# Mutating a minibinder against a DUF4468 domain-containing protein

The binder covers a patch of this DUF4468 domain-containing protein where helices and their adjoining loops come together. The surface mixes nonpolar side chains, among them leucine, isoleucine and proline, with positively charged lysine and arginine.

Target sequence: MKIATLIFLFFSSALYPATEKSQAQSFSKAAFYAILASGKLEEINRELTLLATAELPEKQAYEGTLLMRKAGLVKIPGQKLIFFKKGRIKLESALLDNNSNGEFYFLRLIIQEHAPKIVKYRKEIEADKLFVKTTYKTLPLSVQQAISDYSKNSKILHPQDLSL

Starting minibinder, 69 residues: MTEEELRKAKKMALIDIAFTPDPEEKEKLIKKKLAFLRAAGHEEVLQLFKKGVKDILEEYGQEDMFYLL

Here is the predicted structure of the unmutated complex.
Amino acid sequence: MKIATLIFLFFSSALYPATEKSQAQSFSKAAFYAILASGKLEEINRELTLLATAELPEKQAYEGTLLMRKAGLVKIPGQKLIFFKKGRIKLESALLDNNSNGEFYFLRLIIQEHAPKIVKYRKEIEADKLFVKTTYKTLPLSVQQAISDYSKNSKILHPQDLSL
Amino acid sequence: MTEEELRKAKKMALIDIAFTPDPEEKEKLIKKKLAFLRAAGHEEVLQLFKKGVKDILEEYGQEDMFYLL
């Protein structure tokens, strides 16, 4: 063990209190959407762990979306449906609790565009598209950016839908 | 296995295949489930499985795997 390094780090710790990213990590919508887009299982699991202790209102909308994204990434086939069902319950519960949040309809749109037909979770695509379109300008800028980025490659939500 | 059990196994197999986005993993899983259902010897369940796999492959633009069926 490097005692000299520890003494040096002790003196330097007053210079580094804000630089330890893992200690200051809180929920960020920009990070959430980057993780959702990347589809890396380890990043999704880390974000789910962050959300488990977060004091974020309506956090189950974000948890549900990540669980359903995770369903396509886990290696054990039987677990795929378990995560999808769990995630669907959480997202749908969030929509029941707050039926006016345009972001949550966007989260459901993302999932339903990519969900396999066999799980029968595609019924709300057109309604959710309309809700996202009509509420887009009222959403936080980070959410507007996520929607705009998504529209570039979506077959359902196109950039022209956001121009209104 | 009873016919009812085979139909449930077919349905679960199709769900697992549909949730497998990687083409190499999907191909391996399709081969495994085909071998199982062929050995079970229930022709109607086997044909329903093949149709379900075809529908999944079309949904994801993976028609290059039709040769498996």

At the outset, binder helix 1 lays Ile15, Asp16, Ala18 and Phe19 against two stretches of the target, Ala71 to Phe84 and Pro116 to Val119. The binder's Pro21 meets target Gly72 from a loop, and its Glu59 reaches target Lys117 and Arg122 from helix 3.

Each candidate is made by mutating the incumbent, the best binder so far, and is compared with it. All structures and outcomes here are computed predictions, untested by experiment.

## Lys11Met + Phe19Tyr

What happens when helix 1 trades Lys11 for methionine and Phe19 for tyrosine?

Prediction: The candidate ranks higher and becomes the incumbent. Met11 rests against target Ile118, whereas the lysine had no lasting partner. Tyr19 keeps target Lys80, Pro116 and Val119 and adds Gly72, but gives up Ala71, Phe84 and the backbone hydrogen bond to Lys80. Methionine's new nonpolar contact may help, though neither mutation is tried alone.

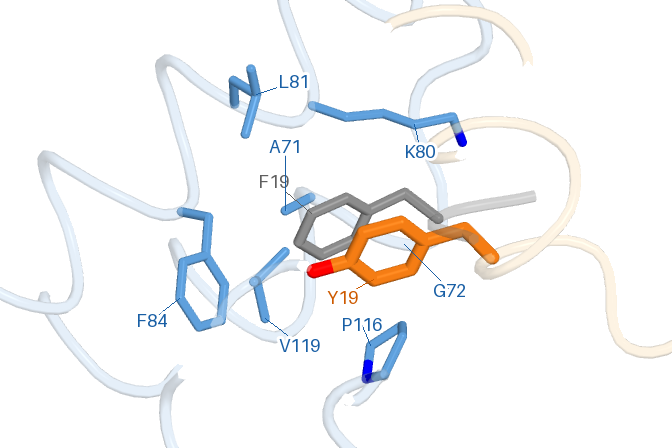
Phe19Tyr, with the old side chain gray and the new one orange, among blue target residues including Gly72, Lys80, Phe84 and Pro116. Only one of the repeated predictions is pictured each time, with dashes for its possible hydrogen bonds; a bond that most other predictions lack is treated as absent in the text.

## Met12Gln + Ile15Glu

How does the binder fare with glutamine at 12 and glutamate at 15?

Prediction: It ranks far lower. In the incumbent's helix 1, Met12 touches target Pro77, and Ile15 sits against Lys80, Leu81 and Ile118. The candidate cannot be placed reliably on the target. Burying a charge beside leucine and isoleucine is a plausible cost, although Gln12 may share the blame.

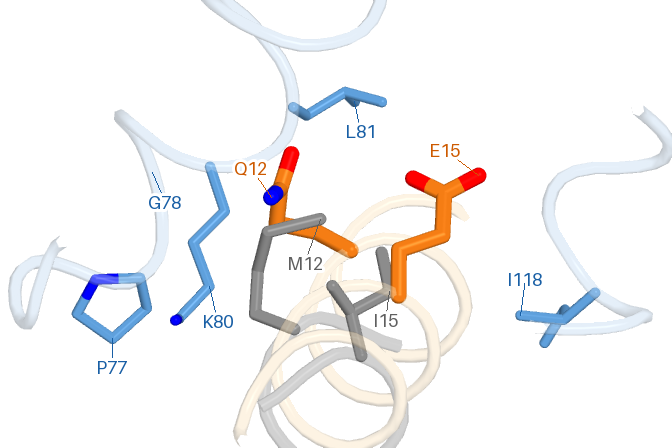
Ile15Glu + Met12Gln, with target Pro77, Lys80, Leu81 and Ile118.

## Asp16Tyr

What does an aromatic ring do in place of Asp16 on helix 1?

Prediction: Asp16Tyr is predicted to weaken binding greatly. The aspartate lies against target Pro77 and forms a salt bridge with Lys80; with tyrosine, no dependable complex emerges. Lost charge and added bulk could both matter.

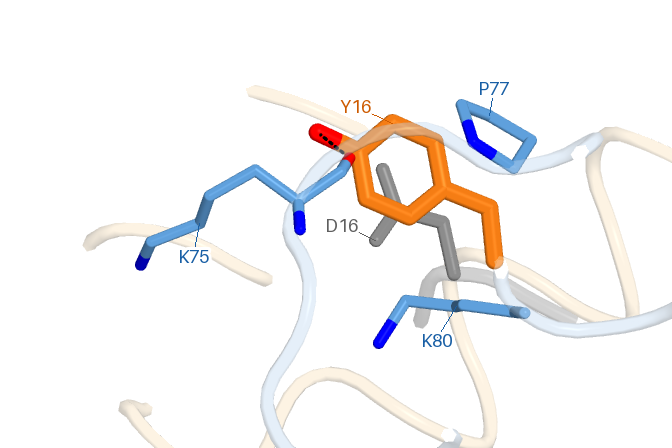
Asp16Tyr beside target Lys75, Pro77 and Lys80.

## Ile15Gln

What if Ile15 alone becomes a neutral, polar glutamine?

Prediction: This candidate ranks far lower. Isoleucine's contacts with target Lys80, Leu81 and Ile118 give way to an uncertain binding mode. Since glutamine brings no charge, the result suggests that losing isoleucine's nonpolar, branched shape is costly in itself.

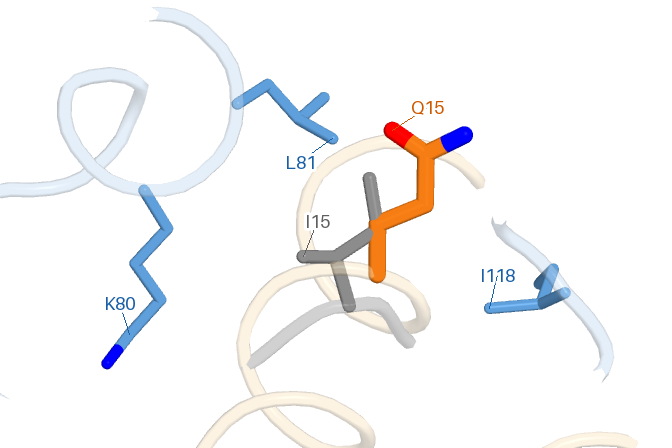
Ile15Gln with target Lys80, Leu81 and Ile118.

## Asp16Gln + Glu59Met

What follows from exchanging two binder acids, on helices 1 and 3, for neutral residues?

Prediction: Binding is predicted to weaken sharply. In the incumbent, Asp16 pairs with target Lys80, while Glu59 forms a salt bridge with target Arg122, leans on Lys117 and hydrogen-bonds to its backbone. The candidate has no convincing placement, perhaps because neither replacement can offset the target's positive charges.

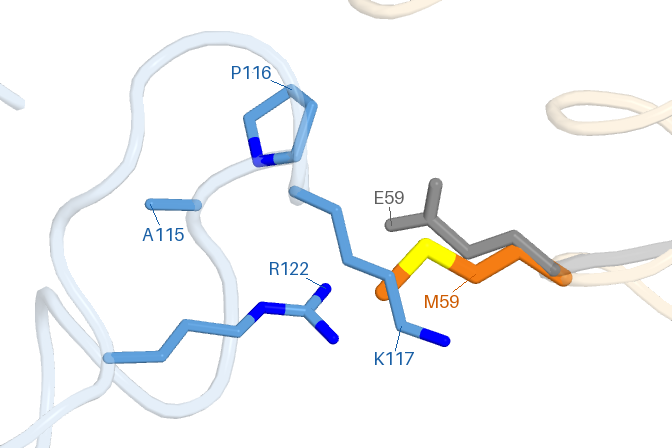
Glu59Met laid onto the incumbent's pose, near target Pro116, Lys117 and Arg122.

## Ala18Leu

How does a larger nonpolar side chain behave at position 18?

Prediction: Ala18Leu ranks far below the incumbent. Alanine's methyl group points from helix 1 onto target Pro116, and the leucine version finds no clear way to dock. There is probably too little room here for a bigger side chain, even a hydrophobic one.

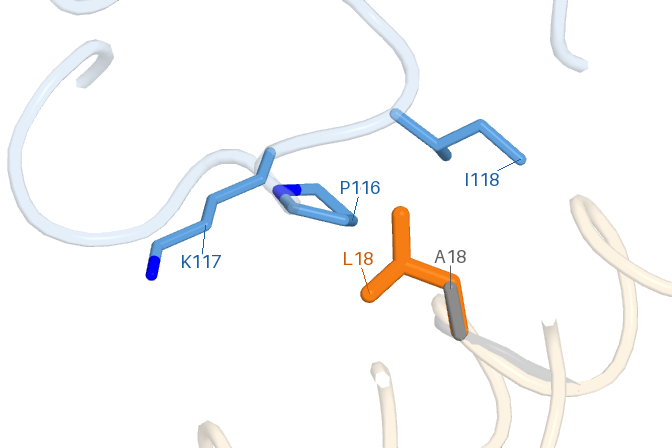
Ala18Leu overlaid on the incumbent's pose, with target Pro116, Lys117 and Ile118.

## Glu59His

What is the effect of histidine at position 59 on helix 3?

Prediction: The mutation is predicted to weaken binding by a wide margin, and the arrangement of the complex becomes unclear. Histidine is shorter in reach and lacks a negative charge, so it probably cannot reproduce glutamate's joint hold on target Arg122 and the Lys117 backbone.

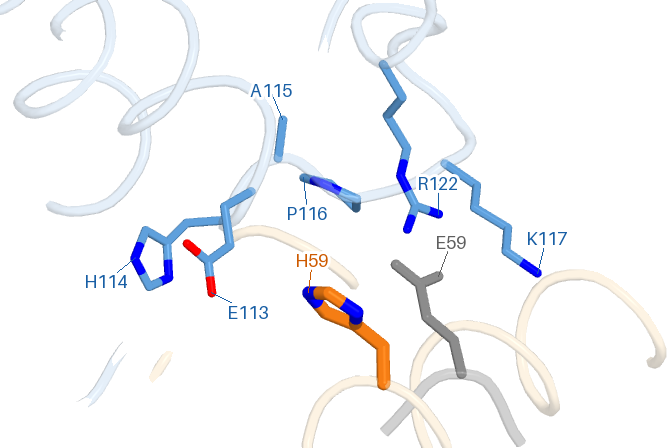
Glu59His among target His114, Pro116, Lys117 and Arg122.

## Asp16Ser + Tyr19Phe

Where does a candidate stand with serine at 16 and phenylalanine back at 19?

Prediction: It ranks lower, so the incumbent stays. Ser16 still touches target Pro77 but loses the salt bridge to Lys80. Phe19 recovers target Ala71, Phe84 and the backbone hydrogen bond to Lys80, and binder Glu25 gains a salt bridge with target Lys75. Losing the aspartate may outweigh these additions.

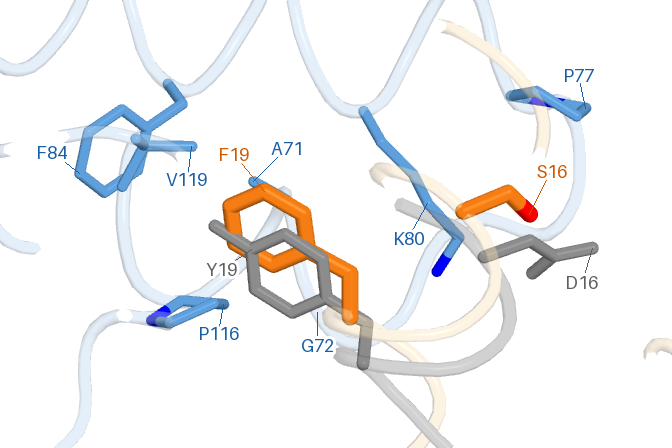
Tyr19Phe + Asp16Ser, with target Ala71, Pro77, Lys80 and Phe84.

## Pro21Gln

What comes of replacing the proline in the loop after helix 1 with glutamine?

Prediction: Pro21Gln ranks higher and is carried forward with Met11 and Tyr19. Neither the incumbent's proline nor the new glutamine holds a persistent contact with the target, although binder Asp16 now nestles against target Lys80. Contacts at position 21 do not explain the gain; a less constrained loop backbone is one possibility.

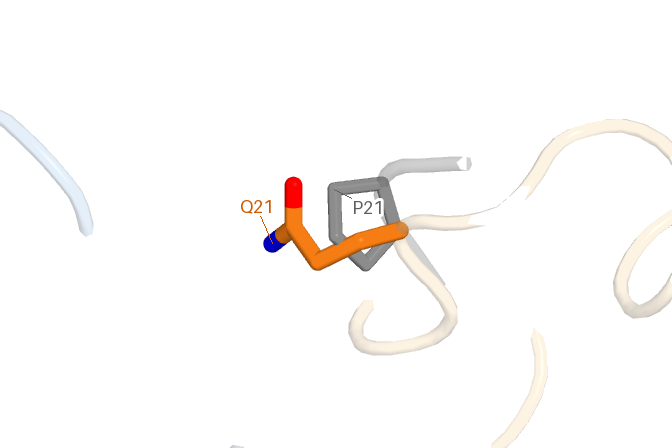
Pro21Gln, with no target residue near enough to be drawn.

## Met12Gln + Ile15Glu, with Gln21 present

How does this pair of helix 1 mutations perform in the new incumbent?

Prediction: Again it ranks far lower. Here Met12 starts out against target Gly78, and Ile15 against Leu81 and Ile118; after mutation, the binder has no trustworthy position. The altered loop apparently does nothing to make polar side chains suit this surface.

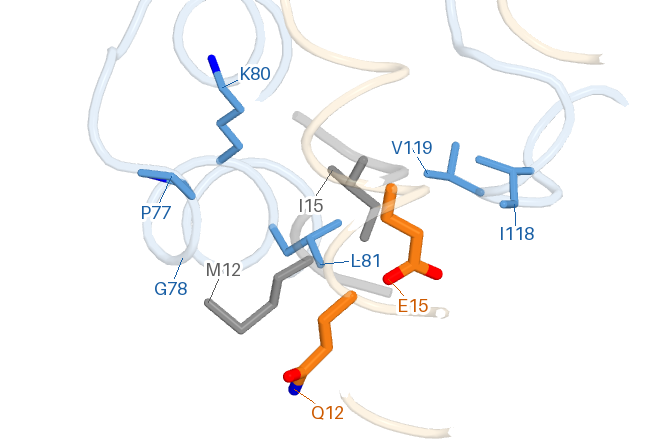
Ile15Glu + Met12Gln near target Gly78, Leu81, Ile118 and Val119.

## Asp16Ser

What does serine at 16 do on its own?

Prediction: It is predicted to weaken binding greatly. Asp16 lies against target Lys80, whereas Ser16 meets Pro77, and the binder shifts on the target. The aspartate may help set the position of helix 1 through its attraction to the lysine. The drop was milder alongside Tyr19Phe, but that comparison used a different incumbent.

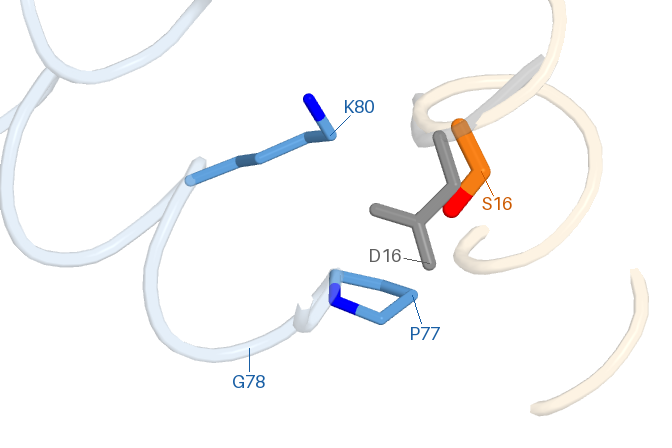
Asp16Ser with target Pro77, Gly78 and Lys80.

## Met12Glu + Tyr60Arg

What if helix 1 gains an acid at 12 and helix 3 a base at 60?

Prediction: The pair ranks far lower. Position 12 moves its contact from target Gly78 to Pro77. Tyr60 only grazes target Pro116, and Arg60 is just as loosely associated with His114. Neither new charge finds a salt bridge, which may leave the loss of nonpolar surface uncompensated, but these small contact changes do not account for so large a fall.

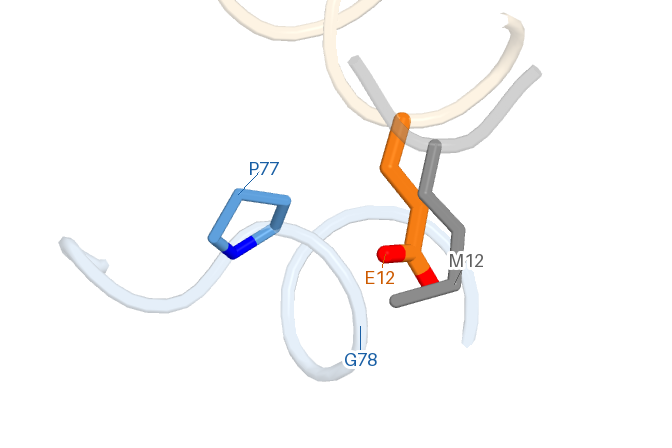
Met12Glu beside target Pro77 and Gly78.

## Asp16Glu + Tyr19Gly

How does helix 1 respond to a longer acid at 16 and glycine at 19?

Prediction: Much weaker binding is predicted. The incumbent's Asp16 contacts target Lys80, and its Tyr19 covers Gly72, Lys80 and Pro116; the candidate yields no well-defined complex. Glycine removes the ring and tends to destabilize helices, while glutamate keeps the charge but moves it outward. Their effects cannot be separated.

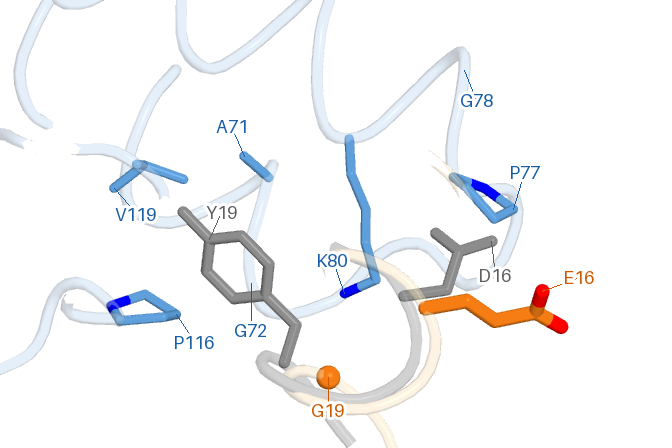
Tyr19Gly + Asp16Glu, with target Gly72, Pro77, Lys80 and Pro116.

## Tyr19Ser + Glu59Trp

What results from serine at 19 together with tryptophan at 59?

Prediction: This candidate ranks far lower, and where it would sit is unresolved. Serine is probably too small to span target Gly72, Lys80 and Pro116 as tyrosine does. Tryptophan has no carboxylate to offer target Arg122 or the Lys117 backbone, so helices 1 and 3 may both lose their footing.

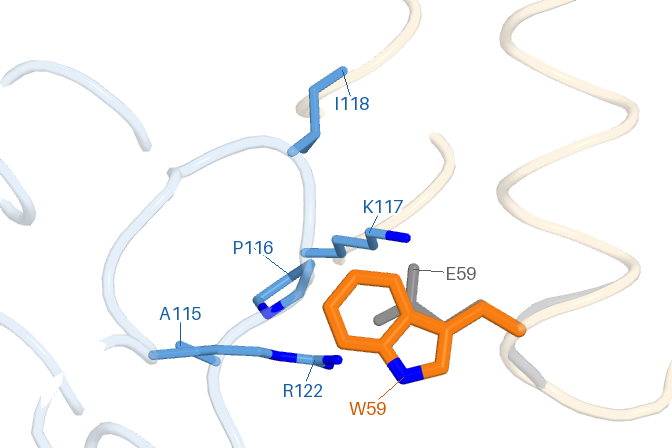
Glu59Trp placed on the incumbent's pose, near target Pro116, Lys117 and Arg122.

## Met12Trp + Leu14Met

What happens when two hydrophobic residues of helix 1 are swapped for other hydrophobic ones?

Prediction: The result ranks far below the incumbent. Trp12 keeps target Gly78 and adds Leu81, while Met14 meets Ile118 as leucine did. Binder Tyr19 also gains target Phe84, and binder Gln21 gains Gly72. The contacts leave the drop unexplained, a reminder that touching more of the target need not improve a design.

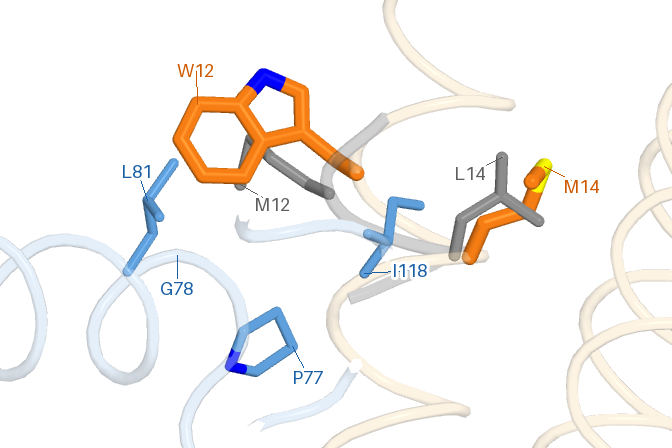
Met12Trp + Leu14Met, with target Pro77, Gly78, Leu81 and Ile118.

## Ile15Tyr

How does tyrosine compare with isoleucine at position 15?

Prediction: Ile15Tyr is predicted to weaken binding severely. The ring retains target Leu81 and Ile118 and reaches Val119, but the binder moves. Its Asp16 loses target Lys80, and its Tyr19 exchanges Gly72 for Phe84. Taken with Ile15Gln, this suggests a site that selects for size and shape as well as nonpolar character.

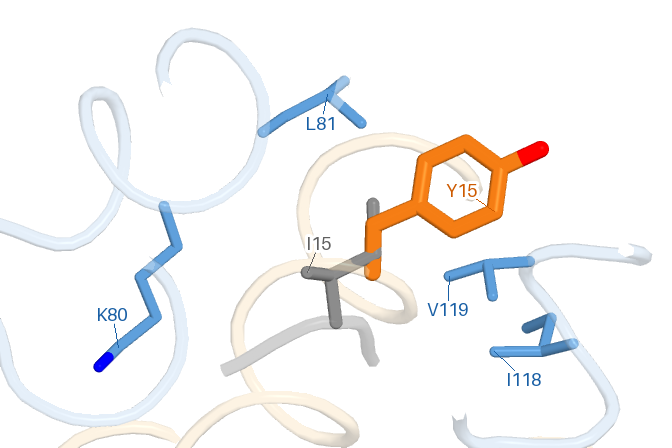
Ile15Tyr among target Lys80, Leu81, Ile118 and Val119.

## Leu14Ser + Ile15Met

What about serine at 14 next to methionine at 15?

Prediction: The candidate ranks far lower. Both original helix 1 residues contact target Ile118, and Ile15 also meets Leu81; no credible docking remains after the swap. Serine removes nonpolar surface, and flexible methionine may fit less snugly than branched isoleucine. Either could be responsible.

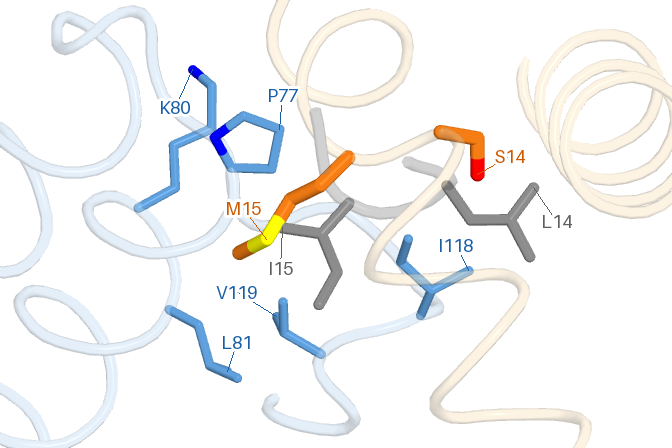
Ile15Met + Leu14Ser near target Leu81, Ile118 and Val119.

## Tyr19Leu + Lys33Tyr

What do leucine at 19 on helix 1 and tyrosine at 33 on helix 2 do together?

Prediction: They are predicted to strengthen binding, and both are kept. Leu19 holds on to target Lys80 and Pro116, releases Gly72, and adds the nonpolar Leu81, Phe84 and Val119. Tyr33 just brushes target Pro77, where Lys33 made no consistent contact. Binder Gln21 now settles against target Gly72, with a hydrogen bond between their backbones, and also hydrogen-bonds to Arg69. Leucine may fit the hydrophobic patch in a way that lets the loop approach, but no candidate isolates either mutation.

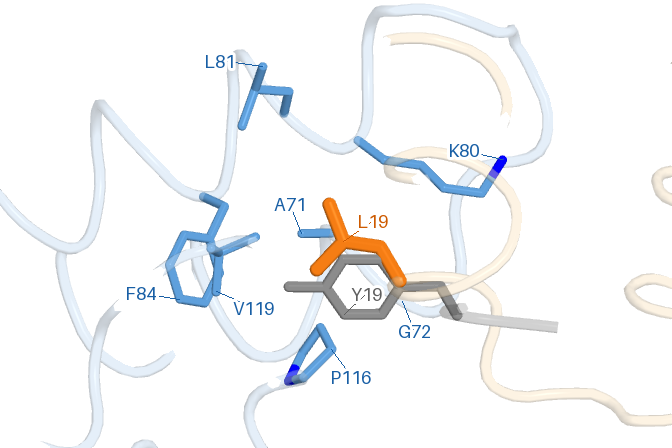
Tyr19Leu with target Gly72, Lys80, Leu81, Phe84, Pro116 and Val119.

## Lys11Met + Phe19Leu + Pro21Gln + Lys33Tyr

The best design overall carries these four mutations. It ranks far higher than the starting binder, and its interface is predicted with confidence.

Final sequence: MTEEELRKAKMMALIDIALTQDPEEKEKLIKKYLAFLRAAGHEEVLQLFKKGVKDILEEYGQEDMFYLL

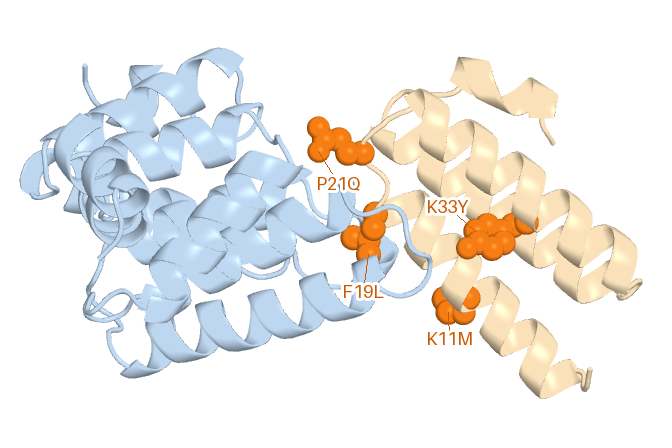
The whole final complex, with the target pale blue, the binder pale orange and the side chains that differ from the start as orange spheres.

What does this target want from a binder?

The predictions favor a closely fitted nonpolar face on helix 1. That means isoleucine at 15 against target Leu81 and Ile118, a small alanine at 18 against Pro116, and a substantial hydrophobic residue at 19, where leucine reaches Leu81, Phe84, Pro116 and Val119. Binder Met11 and Met12 extend this face, although Met11, like Leu19 and Tyr33, is supported only as part of a pair.

Around that face, they favor aspartate at 16, near target Pro77 and Lys80, and glutamate at 59, engaging target Arg122 and the Lys117 backbone. Glutamine is preferred to proline at 21 and ends up hydrogen-bonded to target Arg69 and Gly72, while binder Tyr60 ends up bonded to the backbone of target His114.

They disfavor polar or aromatic replacements at 15, extra bulk at 18, and removal of either acid. Candidates with glycine or serine at 19, or with changes at 12 or 14, also rank far lower, though always with a second mutation present. On this surface, fit and well-placed charge appear to count for more than additional contacts.